Nanobody design against a YlxP-like protein from Euzebya

Target sequence: MLAVLVEIDLHIPAARSLKDKRGVIRRLQSRLRDDLRVSVAEIGHQDLWQRCTLGVAIACGNETVGRGVVQDVERIIARAVEVELLDIHVDVVATEEHGFSGSFDPVGDPS

Starting nanobody, numbered sequentially along the chain: DVQLQASGGGSVQAGGSLRLSCVASQNLSILKVMGWYRQVPGSQRERVALIGGSLTEYAGSVEGRFTISRDNAKNSIYLQMNNLKPEDSAVYYCRAFRKQIYWGQGTQVTVSS

Co-folded model of the target and the binder:
Amino acid sequence: MLAVLVEIDLHIPAARSLKDKRGVIRRLQSRLRDDLRVSVAEIGHQDLWQRCTLGVAIACGNETVGRGVVQDVERIIARAVEVELLDIHVDVVATEEHGFSGSFDPVGDPS
Amino acid sequence: DVQLQASGGGSVQAGGSLRLSCVASQNLSILKVMGWYRQVPGSQRERVALIGGSLTEYAGSVEGRFTISRDNAKNSIYLQMNNLKPEDSAVYYCRAFRKQIYWGQGTQVTVSS
Repeated sequence: MLAVLVEIDLHIPAARSLKDKRGVIRRLQSRLRDDLRVSVAEIGHQDLWQRCTLGVAIACGNETVGRGVVQDVERIIARAVEVELLDIHVDVVATEEHGFSGSFDPVGDPS
Repeated sequence: DVQLQASGGGSVQAGGSLRLSCVASQNLSILKVMGWYRQVPGSQRERVALIGGSLTEYAGSVEGRFTISRDNAKNSIYLQMNNLKPEDSAVYYCRAFRKQIYWGQGTQVTVSS
């Protein structure tokens, strides 16, 4: 299993209060969750009116599928008129069920 | 700090083309999402185009006419502007982000009818 982690740095230029920011961010999070079925949370700049870091987590079976979902996330964010996209960071994590441990066969490597 | 040098502006008749360039003082890989913005006096800056990783997005008013691109070897991004219209006249700025936002000085584009 692969997990794709996306960190998204945003500027909200029209926000004049934390309430304004929360409204914008909640609508964006709902769109991401509803359209793409991804996990989304605000992970940074909670105390700033005009800044937000969103975290997105995507579970997938292969990197091609995960990359496609990342592209859809990027498109939704880049086209949202209420926010300015500052930065995107993507990381891919594989689980140990992918066989990283070799302890099962300490003796018989028939190479 | 990041320094951005924008160039390529000028005067052109409607229907013409211009190519803007922005040279960065840092590797583009660490500047993440970069873009071109434009501003007419008395208005806020508006987003024209963004590029970063696999991302390429345009404002609706320029889609199909403008193309953003990057050349990592030259630490540069470009904006190819085709079929220019008088409403494209503005000062064009490039933008980068590394822990904070950085802007270029701007380059004037003037399109006459």

All structures and binding effects described here were computed, and none was measured at the bench.

Candidate 1. The V33I, R95H, I101N variant probably bound far less strongly than its parent, the starting design. It gave no reliable model of the complex. In the parent, Val33 (CDR1) lay against target Leu85 and Asp87, while Arg95 and Ile101 (CDR3) touched target Leu86. Arg95 also hydrogen-bonded to the target's Leu85 backbone, which a shorter histidine might not reach. The mutations could not be judged separately.

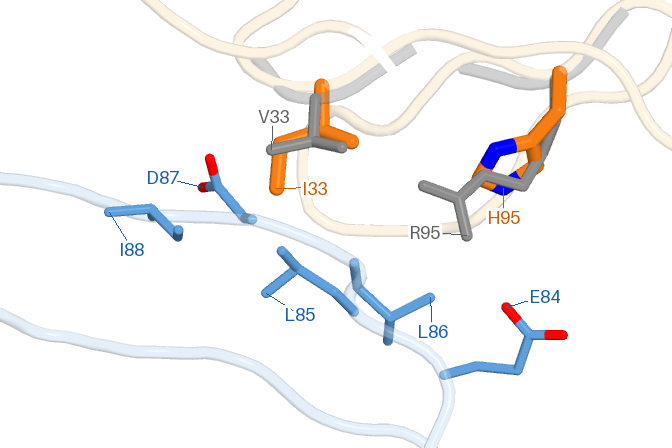
V33I and R95H overlaid on the parent's pose near target Leu85, Leu86 and Asp87, with old side chains gray, new ones orange and target residues blue. Each close-up shows one of several predicted models, with close polar atoms joined by dashes; a bond that most other predictions lack is treated as absent in the text.

Candidate 2. Compared with the parent, the binder carrying K32H, V33R and R95F showed a large predicted loss of affinity. Its placement was uncertain. Lys32 (CDR1) had touched target Asp87, and histidine is shorter and mostly neutral. Arginine brought bulk and charge to Val33's snug site, and phenylalanine could not supply Arg95's hydrogen bond. Any of these could have contributed.

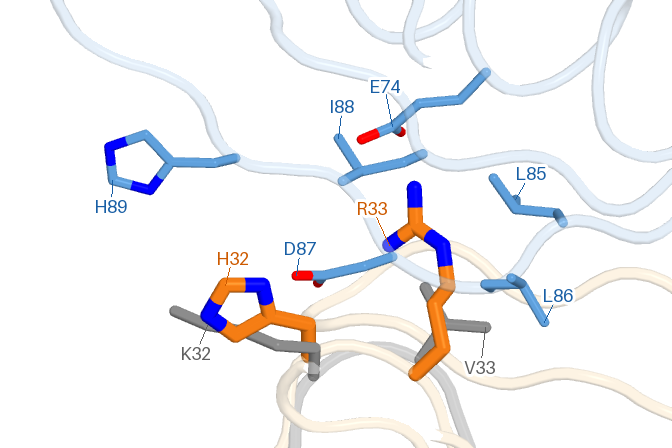
K32H and V33R overlaid on the parent's pose near target Leu85, Asp87 and His89.

Candidate 3. For the S54L variant, the modelled interface bound worse. Ser54 (CDR2) had hydrogen-bonded to Glu74 on the target's helix, which a leucine side chain cannot do. That loss may have gone uncompensated in this parent, although no dependable pose emerged to check.

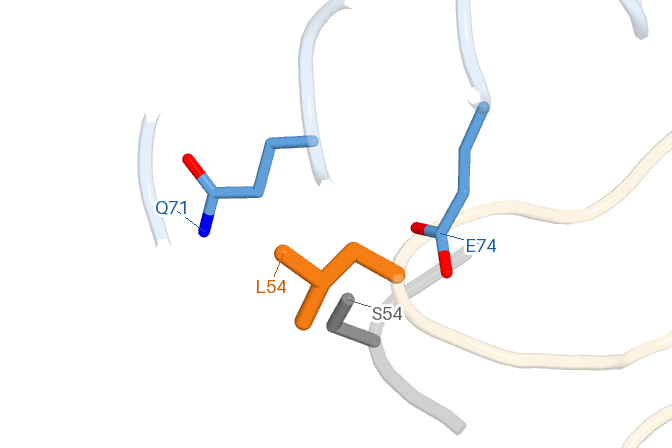
S54L beside target Gln71 and Glu74.

Candidate 4. L55I was predicted to favor complex formation. Leu55 (CDR2) had rested on target Glu74, and isoleucine reached target Gln71 as well. The backbones of binder Gly53 and Ser54 gained hydrogen bonds to Glu74, while binder Lys32 drew away from target Asp87. The beta-branched side chain may have settled the loop against the helix. This candidate became the parent.

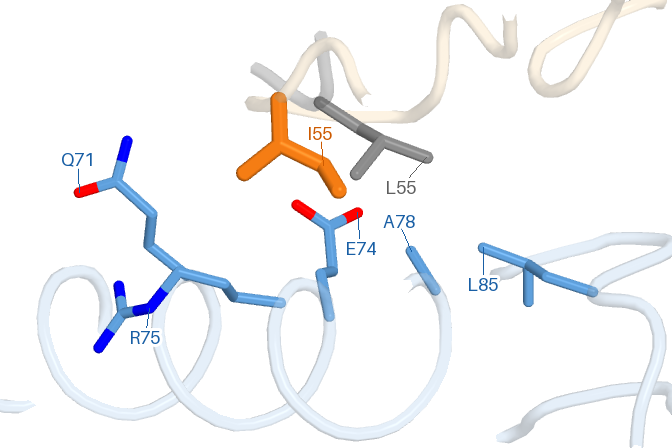
L55I beside target Gln71, Glu74, Arg75 and Ala78.

Candidate 5. The F97Y variant probably bound about as strongly as the parent. Phe97 (CDR3) lay against target Arg51, Leu86 and Asp87. Tyrosine kept those contacts and added a hydrogen bond to Arg51, perhaps worth little because it displaced bonds to water. Phe97 was retained.

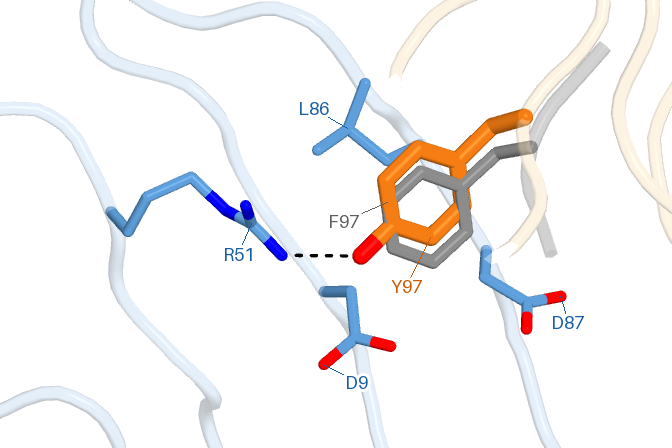
F97Y beside target Arg51, Leu86 and Asp87.

Candidate 6. Relative to the parent, the binder carrying F97P showed a steep drop in computed affinity. No convincing complex formed. Proline removed the aromatic ring that had covered target Arg51, Leu86 and Asp87, and it constrained the backbone. Since tyrosine was tolerated, either the ring or the loop's shape seemed to matter.

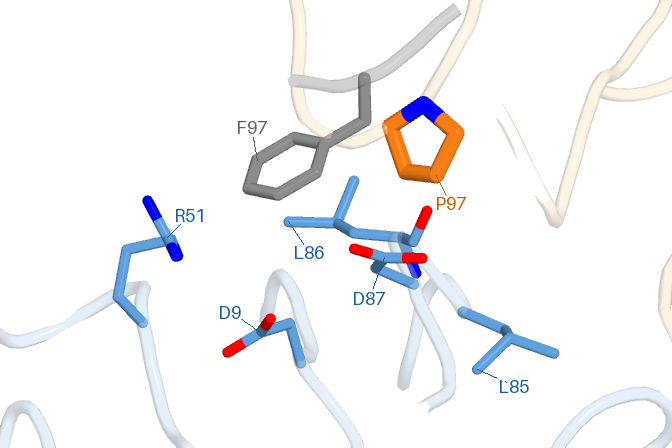
F97P overlaid on the parent's pose near target Arg51, Leu86 and Asp87.

Candidate 7. With L50K, the interface was predicted to bind much worse. The binder found no settled position. Leu50 (CDR2) had sat against target Ala78 and Leu85, both nonpolar, and burying a lysine charge there was presumably costly.

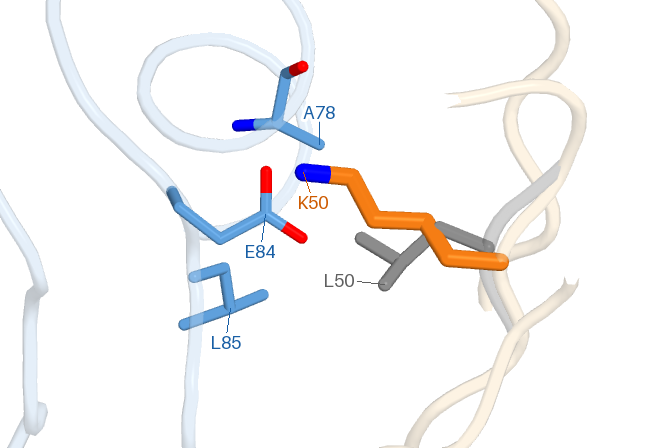
L50K overlaid on the parent's pose near target Ala78 and Leu85.

Candidate 8. Together, K32L, V33D and E57Y likely disfavored complex formation strongly. The resulting pose was unreliable. Lys32 had only grazed the target, but Val33 had contacted target Leu85, Leu86 and Asp87, an unpromising setting for another acid. Tyrosine also removed the salt bridge from Glu57 (CDR2) to target Arg79. The separate costs were unknown.

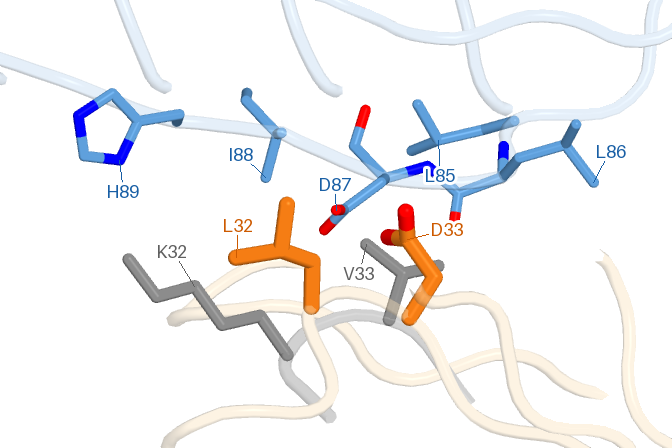
K32L and V33D overlaid on the parent's pose near target Leu85, Leu86 and Asp87.

Candidate 9. The V33L variant probably bound far less strongly. It could not be placed with confidence, although leucine is nonpolar and only slightly larger than valine. The space against target Leu85, Leu86 and Asp87 appeared to need valine's compact shape, consistent with the earlier combinations that replaced it.

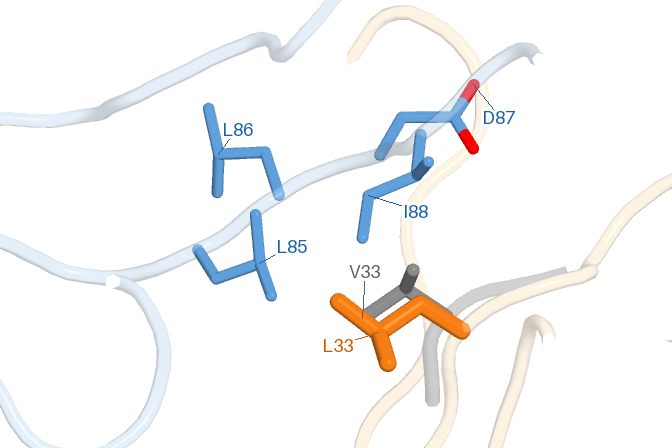
V33L beside target Leu85, Leu86 and Asp87.

Candidate 10. Against the parent, the binder carrying I55H showed a large predicted loss of affinity. No trustworthy pose was obtained. Ile55 had nestled against target Gln71 and Glu74, and a flat, polar ring probably fitted that spot less well than either aliphatic side chain.

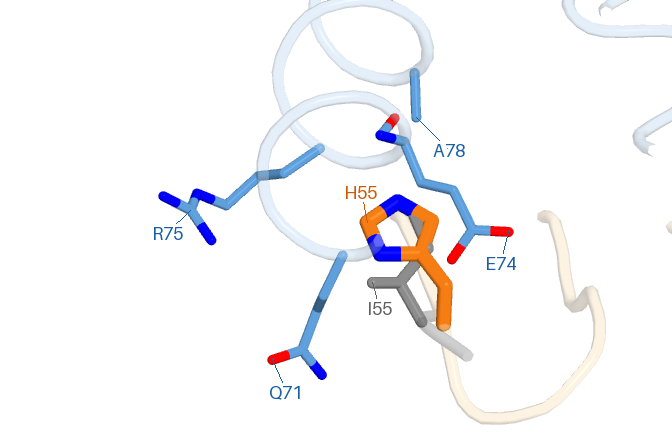
I55H overlaid on the parent's pose near target Gln71 and Glu74.

Candidate 11. For the E57D, K99T, I101N variant, the computed interface bound much worse. Its geometry was unresolved. Aspartate shortened the acid that had paired with target Arg79, threonine replaced a CDR3 lysine that only brushed target Arg51, and asparagine put a polar group where Ile101 had met target Leu86. I101N had also been in candidate 1, but was never tested alone.

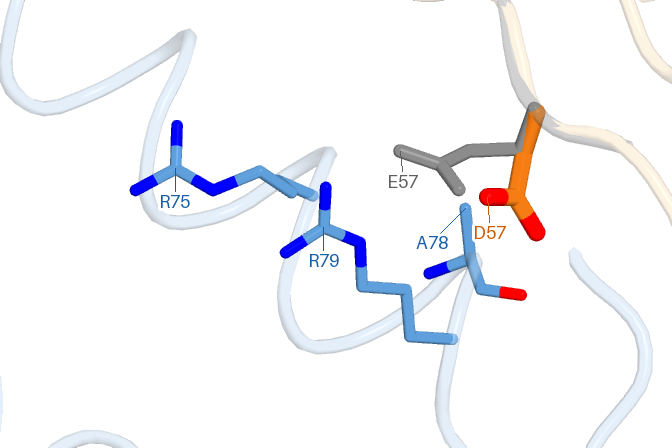
E57D overlaid on the parent's pose near target Ala78 and Arg79.

Candidate 12. S54G was predicted to strongly disfavor complex formation. No stable placement emerged. Ser54 had hydrogen-bonded to target Gln71 and Glu74 through its backbone, and to Glu74 through its hydroxyl. Glycine offered no substitute side chain and, following binder Gly52 and Gly53, may have left the loop too flexible.

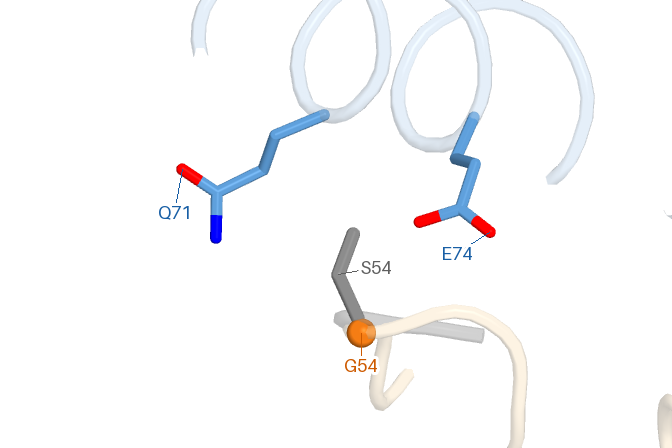
S54G overlaid on the parent's pose near target Gln71 and Glu74.

Candidate 13. The R95I variant probably bound far less strongly. Its complex was poorly defined. In the parent, Arg95 formed a salt bridge with target Glu84, hydrogen-bonded to the Leu85 backbone and leaned on Leu86. Isoleucine could at best imitate the nonpolar contact, suggesting that the long, charged side chain helped anchor the binder.

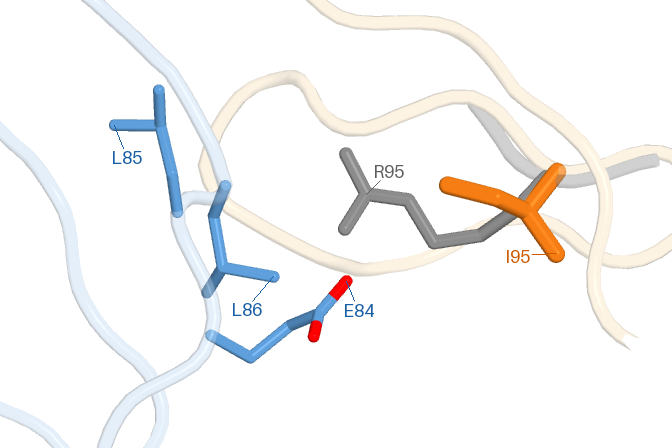
R95I overlaid on the parent's pose near target Glu84, Leu85 and Leu86.

Candidate 14. Compared with the parent, the binder carrying K32R, S54L and E57D showed a predicted gain in affinity. Where Lys32 had hardly reached the target, arginine formed a salt bridge with Asp87, hydrogen-bonded to the Ile88 backbone and touched His89. Leu54 gave up serine's hydroxyl bond but lay against target Arg67, Val70 and Gln71, keeping a backbone bond to Glu74. Asp57 preserved the salt bridge to target Arg79. S54L alone had set back the starting design, so its effect apparently depended on Ile55 or the accompanying mutations. No single mutation could be credited, and all three passed into the new parent.

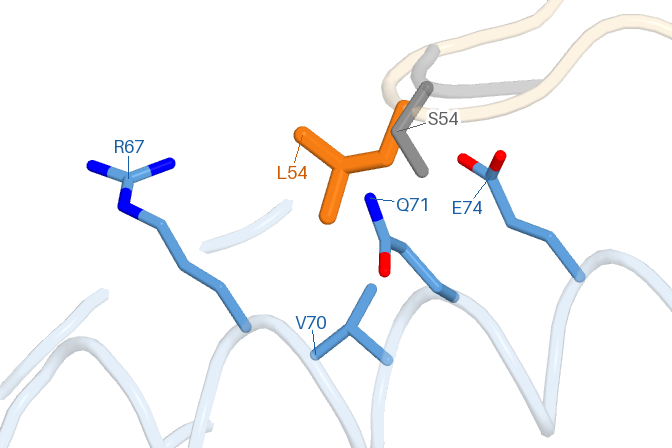
S54L beside target Arg67, Val70, Gln71 and Glu74.

Candidate 15. For the G53L variant, the modelled interface bound much better. Gly53 (CDR2) had offered only a backbone hydrogen bond to target Glu74. Leucine kept it and reached Val90 on the target's strand. The binder's Leu54 backbone gained a bond to target Gln71, while Asp57 lost contact with target Ala78. Filling nonpolar space between helix and strand, and perhaps stiffening the loop, plausibly explained the gain. This candidate became the parent.

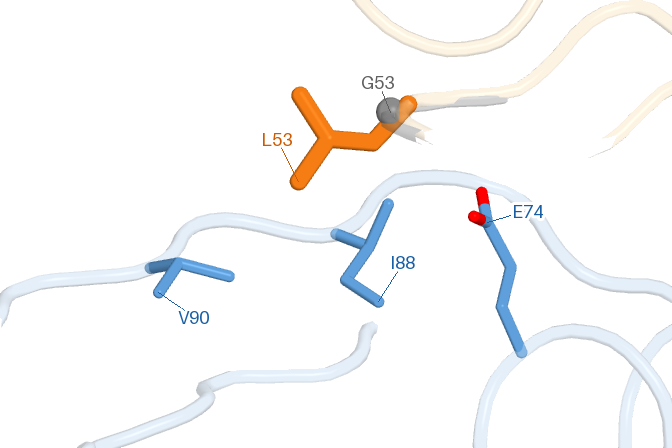
G53L beside target Glu74, Ile88 and Val90.

Candidate 16. R32Y, L50T and L54M together likely disfavored complex formation by a wide margin. Tyr32 lost arginine's salt bridge and hydrogen bond, merely skimming target Asp87, Ile88 and His89. Thr50 no longer held target Leu85. Met54 kept leucine's helix packing but lost the backbone bond to target Gln71. Elsewhere, binder Leu53 and Asp57 picked up target Ile88 and Ala78, while binder Tyr37 and Phe97 lost packing against target Glu84 and Asp9, respectively. The contacts pointed mainly to positions 32 and 50, without proving it.

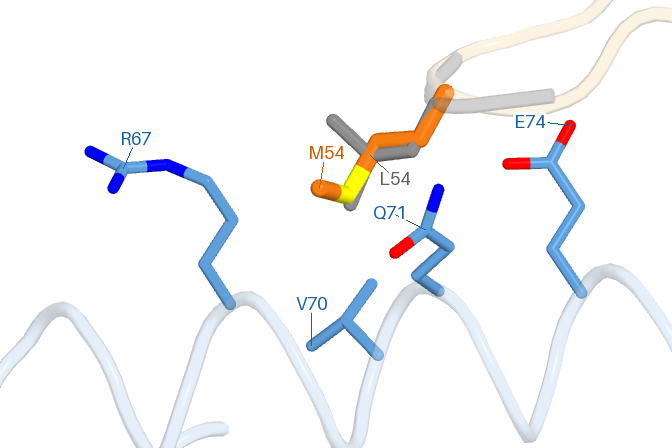
L54M beside target Arg67, Val70, Gln71 and Glu74.

Candidate 17. The G52Y, L53H, D57E variant probably bound far less strongly. Its pose was doubtful. Tyrosine may have crowded the space where Gly52 (CDR2) just approached target Glu74, and histidine replaced Leu53's nonpolar contact with target Val90. Glu57 had paired with target Arg79 in earlier parents, making it the least likely cause.

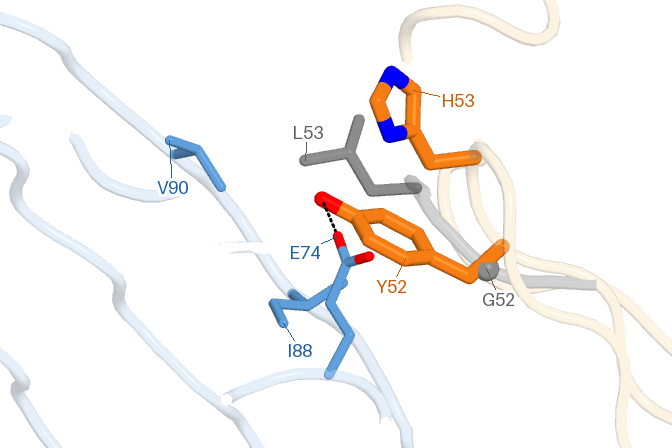
G52Y and L53H beside target Glu74, Ile88 and Val90.

Candidate 18. Relative to the parent, the binder carrying R95E showed a loss of computed affinity. Arginine's contacts with target Glu84, Leu85 and Leu86 disappeared, and the new acid sat near Glu84, presumably repelling it. Binder Leu53 gained contact with target Ile88. The contacts did not explain why the setback was milder than with R95I, though the parents differed.

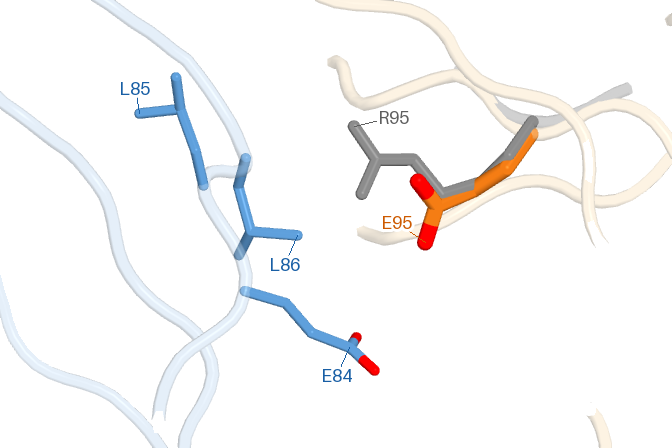
R95E beside target Glu84, Leu85 and Leu86.

Candidate 19. With R32H, R95L and F97R, the interface was predicted to bind much worse. No credible complex was found. The mutations removed the arginines paired with target Asp87 and Glu84, along with the ring lying against target Asp9, Arg51, Leu86 and Asp87. Their individual effects could not be separated.

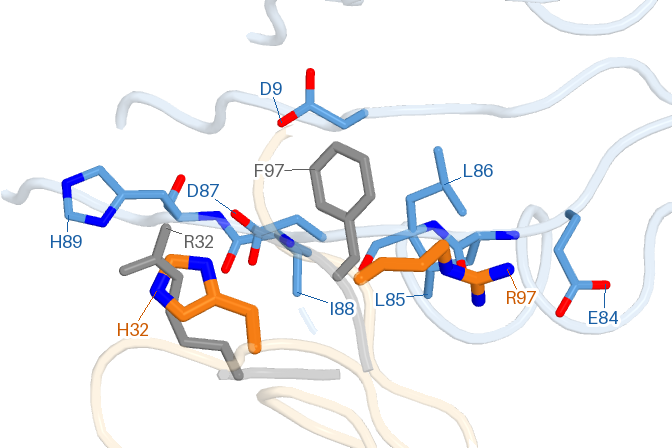
R32H and F97R overlaid on the parent's pose near target Asp9, Leu86, Asp87 and His89.

Candidate 15 was the best overall, carrying K32R, G53L, S54L, L55I and E57D. Its interface was modelled with confidence, and it was predicted to bind far better than the starting design.

Final sequence: DVQLQASGGGSVQAGGSLRLSCVASQNLSILRVMGWYRQVPGSQRERVALIGLLITDYAGSVEGRFTISRDNAKNSIYLQMNNLKPEDSAVYYCRAFRKQIYWGQGTQVTVSS

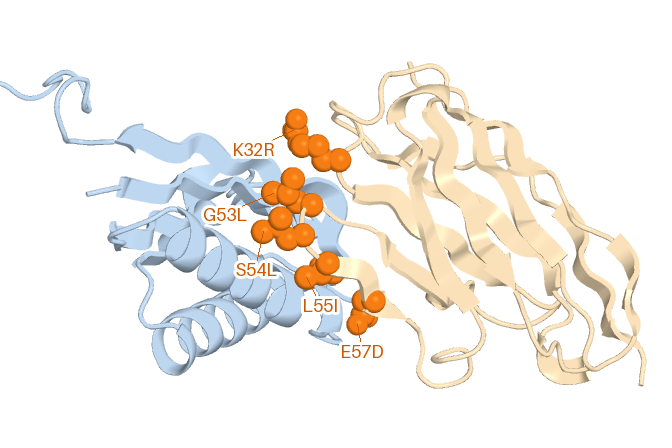
The final complex, with the target pale blue, the binder pale orange and side chains that differ from the start as orange spheres.

The predictions favored a binder that gripped both the target's Glu84 to Val90 strand and the neighboring helix. Along the strand, they favored binder arginines at 32 and 95, long enough to pair with target Asp87 and Glu84 while hydrogen-bonding to the backbone. Framework Tyr37 and Arg47 also engaged Glu84 but were never varied. Around target Leu85 and Leu86, the favored binder side chains were nonpolar: compact Val33, Leu50, Ile101 and an aromatic ring at 97, either phenylalanine or tyrosine.

On the helix side, the predictions favored aliphatic CDR2 side chains, with the loop's backbone hydrogen-bonded to target Gln71 and Glu74. Binder Leu53, reaching target Val90, gave the largest single step. Ile55 helped on its own, whereas Leu54 was favored only in combination. Either acid at binder position 57 could pair with target Arg79.

The single mutations argued against enlarging binder Val33, placing lysine at 50, glycine at 54, histidine at 55 or proline at 97, and giving up the positive charge at 95. Bulk at 52 and polarity at 53 or 101 also looked unfavorable, but were tested only alongside other mutations.